The target was a CHY-type domain-containing protein from Halobacteria: MQLVGEIPVYGLEVGPETRCEHYRGERDVVAFRFACCERYYPCFRCHAAVADHEAGGWPETRFDEPSVLCGACGTTLTAPTYLDSDSRCPACEAPFNPGCKDHLEYYLER

The starting binder was an antibody Fv: VH: QVQLVQSGAEVKKPGASVKVSCKAFGYTSDDQQMHWVRQAPGQGLEWVGWIYPDDGYPRYAQKFQGRVTMTRDTSISTAYMELSRLRSDDTAVYYCARGDAHNYEALDSWGQGTMVTVSS VL: DIQMTQSPSSVSASVGDRVTIACQASQYIYKFVNWYQQRPGKAPQLLIYATDTLSSGVPSRFSGSGSGTDFTLTINSLQPEDFATYYCQQFLKAPDTFGGGTKLEIK

A model of the two together, with the target as the first chain:
Amino acid sequence: MQLVGEIPVYGLEVGPETRCEHYRGERDVVAFRFACCERYYPCFRCHAAVADHEAGGWPETRFDEPSVLCGACGTTLTAPTYLDSDSRCPACEAPFNPGCKDHLEYYLER
Amino acid sequence: QVQLVQSGAEVKKPGASVKVSCKAFGYTSDDQQMHWVRQAPGQGLEWVGWIYPDDGYPRYAQKFQGRVTMTRDTSISTAYMELSRLRSDDTAVYYCARGDAHNYEALDSWGQGTMVTVSS
Amino acid sequence: DIQMTQSPSSVSASVGDRVTIACQASQYIYKFVNWYQQRPGKAPQLLIYATDTLSSGVPSRFSGSGSGTDFTLTINSLQPEDFATYYCQQFLKAPDTFGGGTKLEIK
Repeated sequence: MQLVGEIPVYGLEVGPETRCEHYRGERDVVAFRFACCERYYPCFRCHAAVADHEAGGWPETRFDEPSVLCGACGTTLTAPTYLDSDSRCPACEAPFNPGCKDHLEYYLER
Repeated sequence: QVQLVQSGAEVKKPGASVKVSCKAFGYTSDDQQMHWVRQAPGQGLEWVGWIYPDDGYPRYAQKFQGRVTMTRDTSISTAYMELSRLRSDDTAVYYCARGDAHNYEALDSWGQGTMVTVSS
Repeated sequence: DIQMTQSPSSVSASVGDRVTIACQASQYIYKFVNWYQQRPGKAPQLLIYATDTLSSGVPSRFSGSGSGTDFTLTINSLQPEDFATYYCQQFLKAPDTFGGGTKLEIK
């Protein structure tokens, strides 16, 4: 478990900016909240590897709640704000990995 | 298309070290893992480890921990695997392979392999 | 470490046959399994990604299925060029272990 500010982030080899065993690039600074447990994980594989339950993505009915964490600055975002962010943190301008948006079905239920 | 070209075959004595290089050609992302996989004659595939480009955070299979070192020089798009204290059972073809770390560790590009023979 | 147990170790079949190869993980890995084909003297090639997604250029006679711990590769209407050894690999967590391989011999 890695704390980013006051937010615990779970997974494999989680770093202080939410990089993990699976994604350790400079732009891999995002963690996602899973509705099944309401915990933040850097990626779907981290959840699959360490959780004792199946993953549940963040539902559209809860898009008004924060569910994306910027590991660079600790700011949380709603899913709509993240999706509109042009792959960049709106608070600190840290670049995000745009490839995470290619796998939204892991993280969001629409 | 990414093409991976490895250094040539090596013959070594027990106790020596070998360093295999793997150069990437074509479009590459700085965020991509480079994997190393070996295959002893007549045997199956064995994962050795991987390394990221920028921060170097290598991961090794436990049996190679302490004997293998993986490095990268991103300025020349080249990855290296060095294996020390060689034994006869290290005789194998060593492959480099890559996937896209942003998508999955699907190894869709492989080098041609480097035969390392360890004999007295 | 996650072990991948592959069966059978070898199989002989005729052109046109349907062949199924099994791979079992020692723990739950969701769908994080790849399949590779290796012809004699050649590097492996990715066939199937994440259980059931065919790699670019792979013929549709290849398919994959499974979830959790039990996975299969199926070759429909076997062709002479399918003579090779096939490997599964898990990629849920390091080490990214391979199965022991299945050698497919075509009569």

Numbering is sequential along each chain. Binder residues carry VH or VL, and residues without a chain label belong to the target. All structures, and every verdict on binding, were computed rather than measured.

The site centered on a loop from E21 to G25 and a helix bearing F44, R45, A48 and A49. At the loop, VH W50, VH Y52 and VH Y57 lay against R24, VH Y52 hydrogen-bonded to the backbone, and VH R59 formed a salt bridge with E21. At the helix, VL Y30 and VL F32 covered F44, while VL F32, VL F91 and VL L92 surrounded R45, which paired with VH E105.

Incorporating VH Y52R, VH Y104R and VL Y30R was predicted to reduce affinity. VH R52 reached E13 but put a positive charge beside R24, VH R104 paired with D28, and VL R30 left F44 for A48. The binder shifted and lost its salt bridge to R45, so new ion pairs came at the expense of established contacts. The starting design remained the incumbent, the best so far.

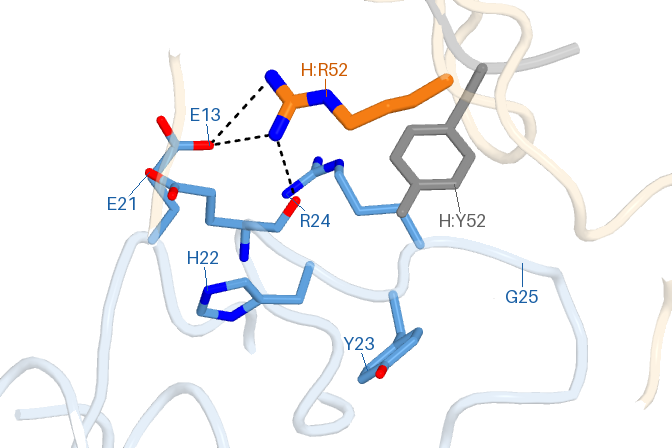
VH Y52R is shown near E13, E21 and R24, with the old side chain gray, the new one orange and target residues blue. Dashes in these pictures mark polar contacts in a single prediction; the description keeps to bonds found in a majority of the models.

In the VH H102Y and VL K93Y mutant, predicted recognition of the target was poorer. VH H102 had grazed Y23 and H103, whereas the tyrosine found no lasting partner. VL Y93 kept the contact with L12 and added A49, but VL Y30 slipped off F44 and the salt bridge to R45 disappeared.

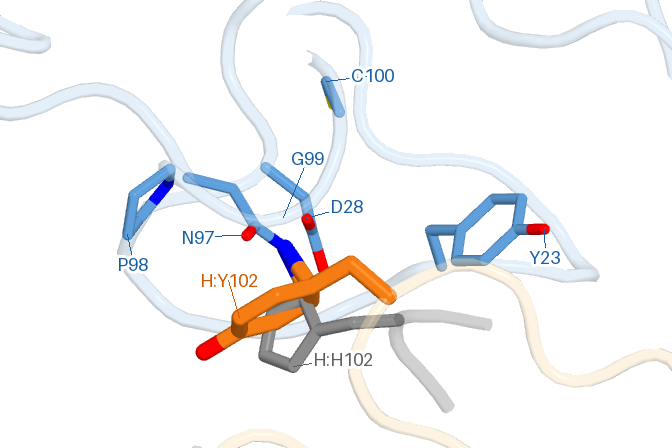
VH H102Y is shown with Y23, D28 and N97 through C100.

The pairing of VH Y57H with VH E105D was computed to be favorable for binding and became the incumbent. The shorter acid still paired with R45. The histidine had less contact with R24 than the tyrosine had, but VH D55 gained a salt bridge to that arginine. A smaller ring may have made room for this, although neither change was tested alone.

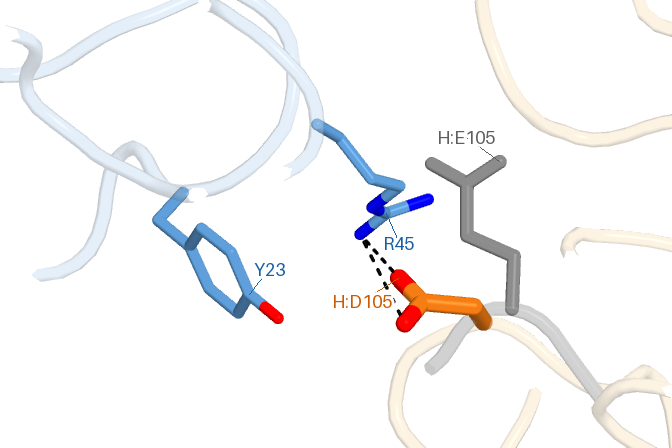
VH E105D is shown with Y23 and R45.

According to the structural model, VH R59K, VL F32D and VL A94K greatly decreased binding. No reliable placement of the binder emerged, so only the old contacts offered clues. VH R59 had paired with E21, the backbone of VL A94 had bonded to E21, and VL F32 had covered F44 and R45. Putting a small acid against nonpolar F44 was one plausible cost.

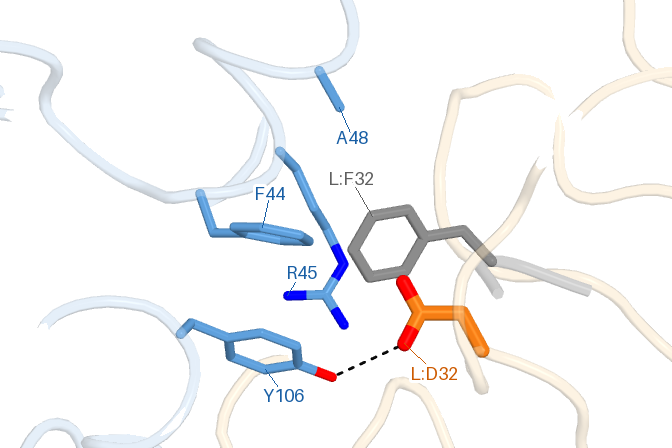
VL F32D is shown with F44, R45, A48 and Y106.

Introducing VH D31Y, VH Y52D and VL A94V was expected to lower affinity. VH Y31 found new contacts at R27, N97 and P98, and VL V94 kept the backbone bond to E21. However, VH D52 replaced an aromatic ring with a negative charge near D28. The binder moved, separating VH D55 from R24, VL Y30 from F44 and VL F32 from R45.

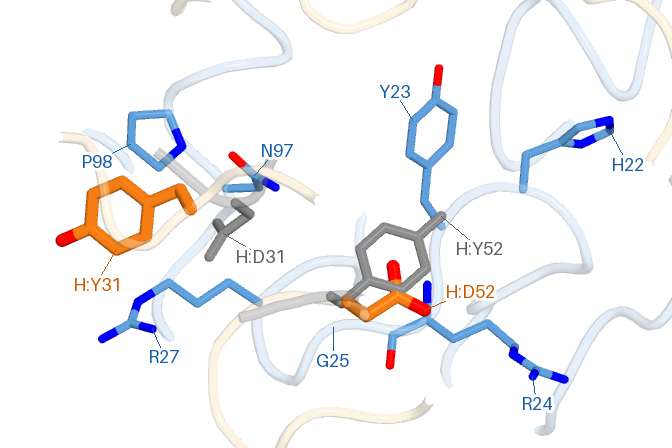
VH Y52D and VH D31Y are shown near R24, R27, N97 and P98, with the old binder laid onto the new pose.

With VH D31E, VH R59L and VL L92E, modelled recognition was weaker. VH E31 approached another acid, E26, and VH L59 could not replace the salt bridge to E21. VL L92 had bonded to H22 through its backbone and nestled against R45, A48 and A49. In the shifted complex, the glutamate retained only A48.

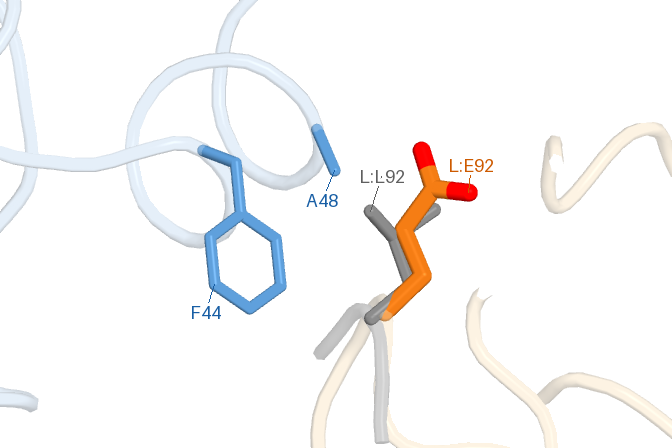
VL L92E is shown with F44 and A48, with the old binder superimposed on the new pose.

Together, VH N103Y and VL K93Y were predicted to be unfavorable for binding. Neither residue at VH 103 engaged the target steadily. VL Y93 again added A49, and again VL Y30 moved from F44 to A48, suggesting that the bulky ring disturbed how VL sat on the helix. The bridge from VH D55 to R24 was also lost.

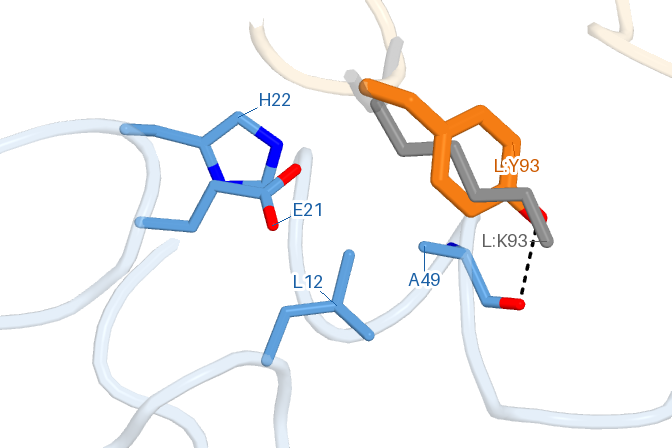
VL K93Y is shown with L12, E21, H22 and A49.

In the structural model, VH D105I, VL K93D and VL A94Q sharply decreased binding. VH I105 exchanged the salt bridge to R45 for contact with F44 and H103, VL D93 let go of L12, and VL Q94 lost the backbone bond to E21. VL D96 picked up R45 as the binder shifted, but VL F91 and VL L92 no longer pressed against it. Restoring the charge pairing was apparently not enough.

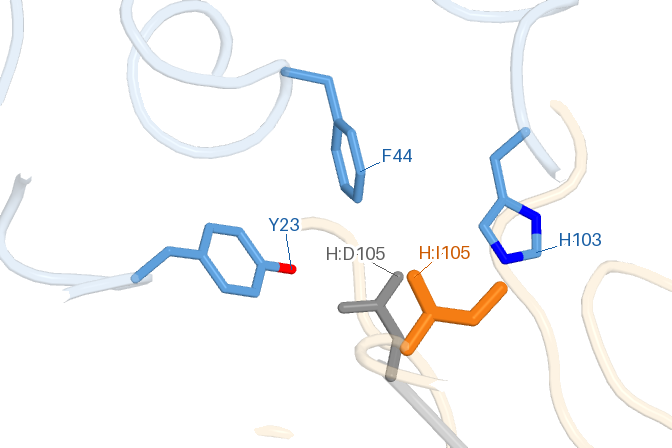
VH D105I is shown with Y23, F44 and H103, with the old binder laid onto the new pose.

Incorporating VH Y52T, VL F91L and VL K93E was predicted to reduce affinity severely. In the incumbent, VH Y52 lay against E21 and R24, VL F91 against R45, and VL K93 against L12. Removing a ring from each arginine may have loosened both halves of the site, but the mutant gave no dependable complex to inspect.

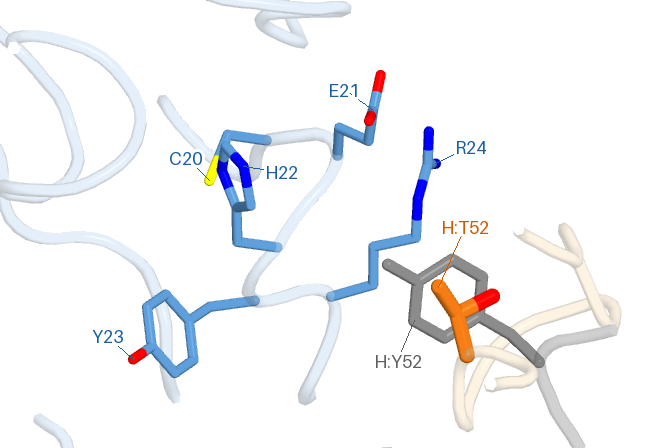
VH Y52T is shown with C20 through R24.

In the VH D31H and VL Y30W mutant, computed recognition was poorer. VH 31 had no lasting contact before or after. The larger ring at VL 30 settled on A48 instead of F44, while VL L92 lost R45 and VH W50 lost E21. Being aromatic was seemingly not sufficient at VL 30.

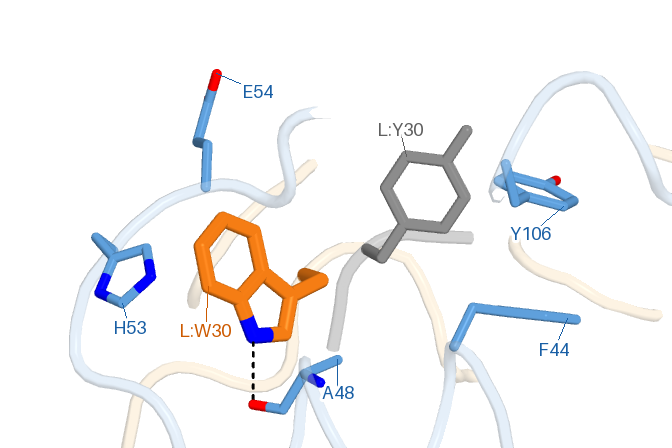
VL Y30W is shown with F44, A48, H53, E54 and Y106.

The combination of VH Q33Y, VH N103Y and VL F91Y was modelled as favorable for binding and became the incumbent. Where the glutamine had only brushed the loop, VH Y33 bonded to the backbone of E21 and lay against R24. VH Y103 made a backbone hydrogen bond to Y23 and rested on Y23 and H103, while VL Y91 preserved the hold on R45. Tyrosine suits such surfaces because it offers both a flat face and a hydroxyl. VH N103Y had found no partner earlier, so its contacts appeared to depend on the accompanying changes.

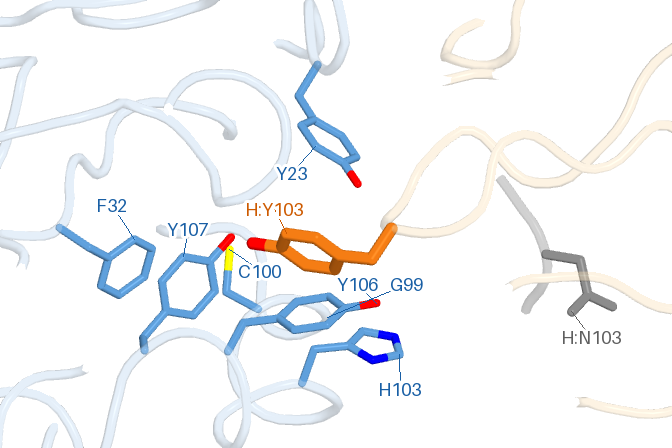
VH N103Y is shown near Y23, G99, H103 and Y106, with the old binder superimposed on the new pose.

According to the model, VH H57D, VH R59Y and VH Y103I decreased binding relative to this new incumbent. VH D57 turned a packing contact with R24 into a salt bridge. However, VH Y59 gave up the arginine's bridges to E13 and E21, and VH I103 lost Y23 and H103. Those losses probably outweighed the gain.

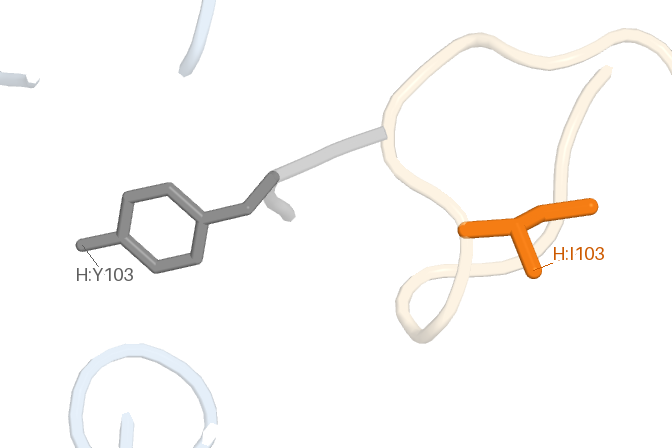
VH Y103I is shown with the old binder laid onto the new pose and no target residue near enough to draw.

Introducing VH Y33H and VL K93Y was expected to reduce affinity. VH H33 still bonded to the backbone of E21 but leaned on H22 instead of R24. VH H57 also lost R24, and VH R59 lost E13. VL Y93 once more gained A49 in a mutant that fell behind.

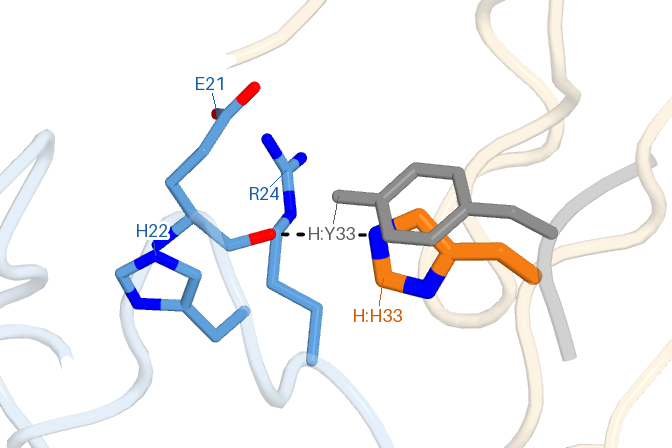
VH Y33H is shown with E21, H22 and R24.

In the mutant carrying VH D105Q, VL Y28F and VL Y91S, predicted recognition was far poorer. VL S91 kept the backbone bond to R45 but had no ring to lay against it. VH 105 and VL 28 made only glancing contacts before and after, though the glutamine removed a negative charge near R45. VH Y103 also lost H103. The missing ring was a likely contributor, but it was not isolated.

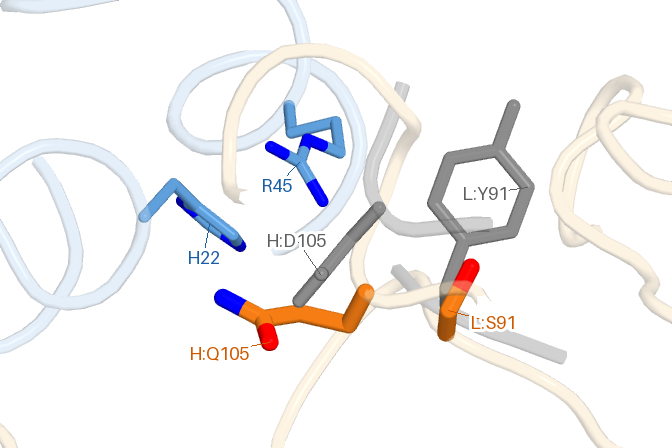
VL Y91S and VH D105Q are shown with H22 and R45.

Taken together, VH H57P, VH H102Y and VL F32M were computed to be strongly unfavorable for binding. VH P57 largely withdrew from R24, VH R59 lost E13 and VL L92 lost R45. Yet VH Y102 kept a bond to N97 and added Y23 and G99, and VL M32 still met F44 and R45. The contacts did not fully explain so large a drop.

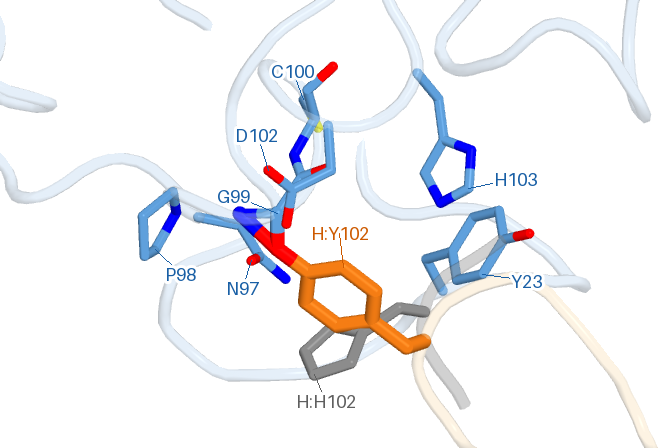
VH H102Y is shown near Y23, N97, G99 and H103.

According to the structural model, VH Y52F, VH P53I and VH Y104E increased binding, and all were kept. VH F52 stayed against R24 without the tyrosine's bond to G25, and VH 53 still had no steady contact. VH E104 gave up a hydrogen bond and packing with H103, only grazing it and Y106. VH Y103 gained a hydrogen bond to N97, but otherwise the contacts left the improvement unexplained.

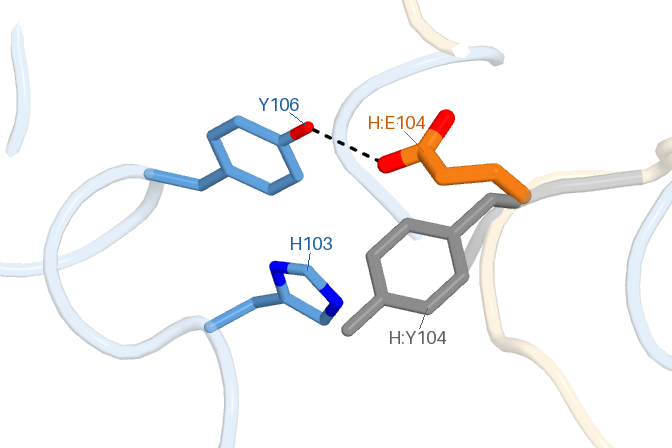
VH Y104E is shown with H103 and Y106.

This mutant was the best design overall, with a confidently modelled interface and far better predicted binding than the start. It carried Q33Y, Y52F, P53I, Y57H, N103Y, Y104E and E105D in VH, and F91Y in VL.

Its sequence was: VH: QVQLVQSGAEVKKPGASVKVSCKAFGYTSDDQYMHWVRQAPGQGLEWVGWIFIDDGHPRYAQKFQGRVTMTRDTSISTAYMELSRLRSDDTAVYYCARGDAHYEDALDSWGQGTMVTVSS VL: DIQMTQSPSSVSASVGDRVTIACQASQYIYKFVNWYQQRPGKAPQLLIYATDTLSSGVPSRFSGSGSGTDFTLTINSLQPEDFATYYCQQYLKAPDTFGGGTKLEIK

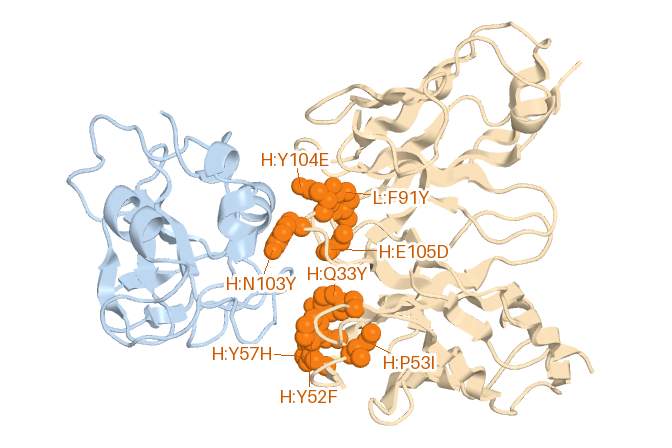
The whole final complex is shown with the target pale blue, the binder pale orange and side chains that differ from the start as orange spheres.

The predictions favored a binder that met each of the target's central arginines with rings and a nearby acid, a sensible match for a flat, positively charged group. For R24, that meant tyrosine at VH 33, phenylalanine or tyrosine at VH 52, histidine at VH 57 and aspartate at VH 55. For R45, it meant aromatic residues at VL 32 and VL 91, leucine at VL 92 and an acid at VH 105. Around these, the preferred design had VH R59 pairing with E13 and E21, VH W50 and the small VL A94 at E21, VL Y30 on F44, VL K93 on L12, and VH Y103 reaching Y23, N97 and G99.

The predictions disfavored mutants that removed the rings at VH 52, VL 32 or VL 91, replaced VH R59, VL Y30 or VL K93, or neutralized VH 105. Because changes always came in groups, these preferences are inferences. Across the mutants, new contacts at the rim did not appear to compensate for a looser hold on E21, R24, F44 and R45.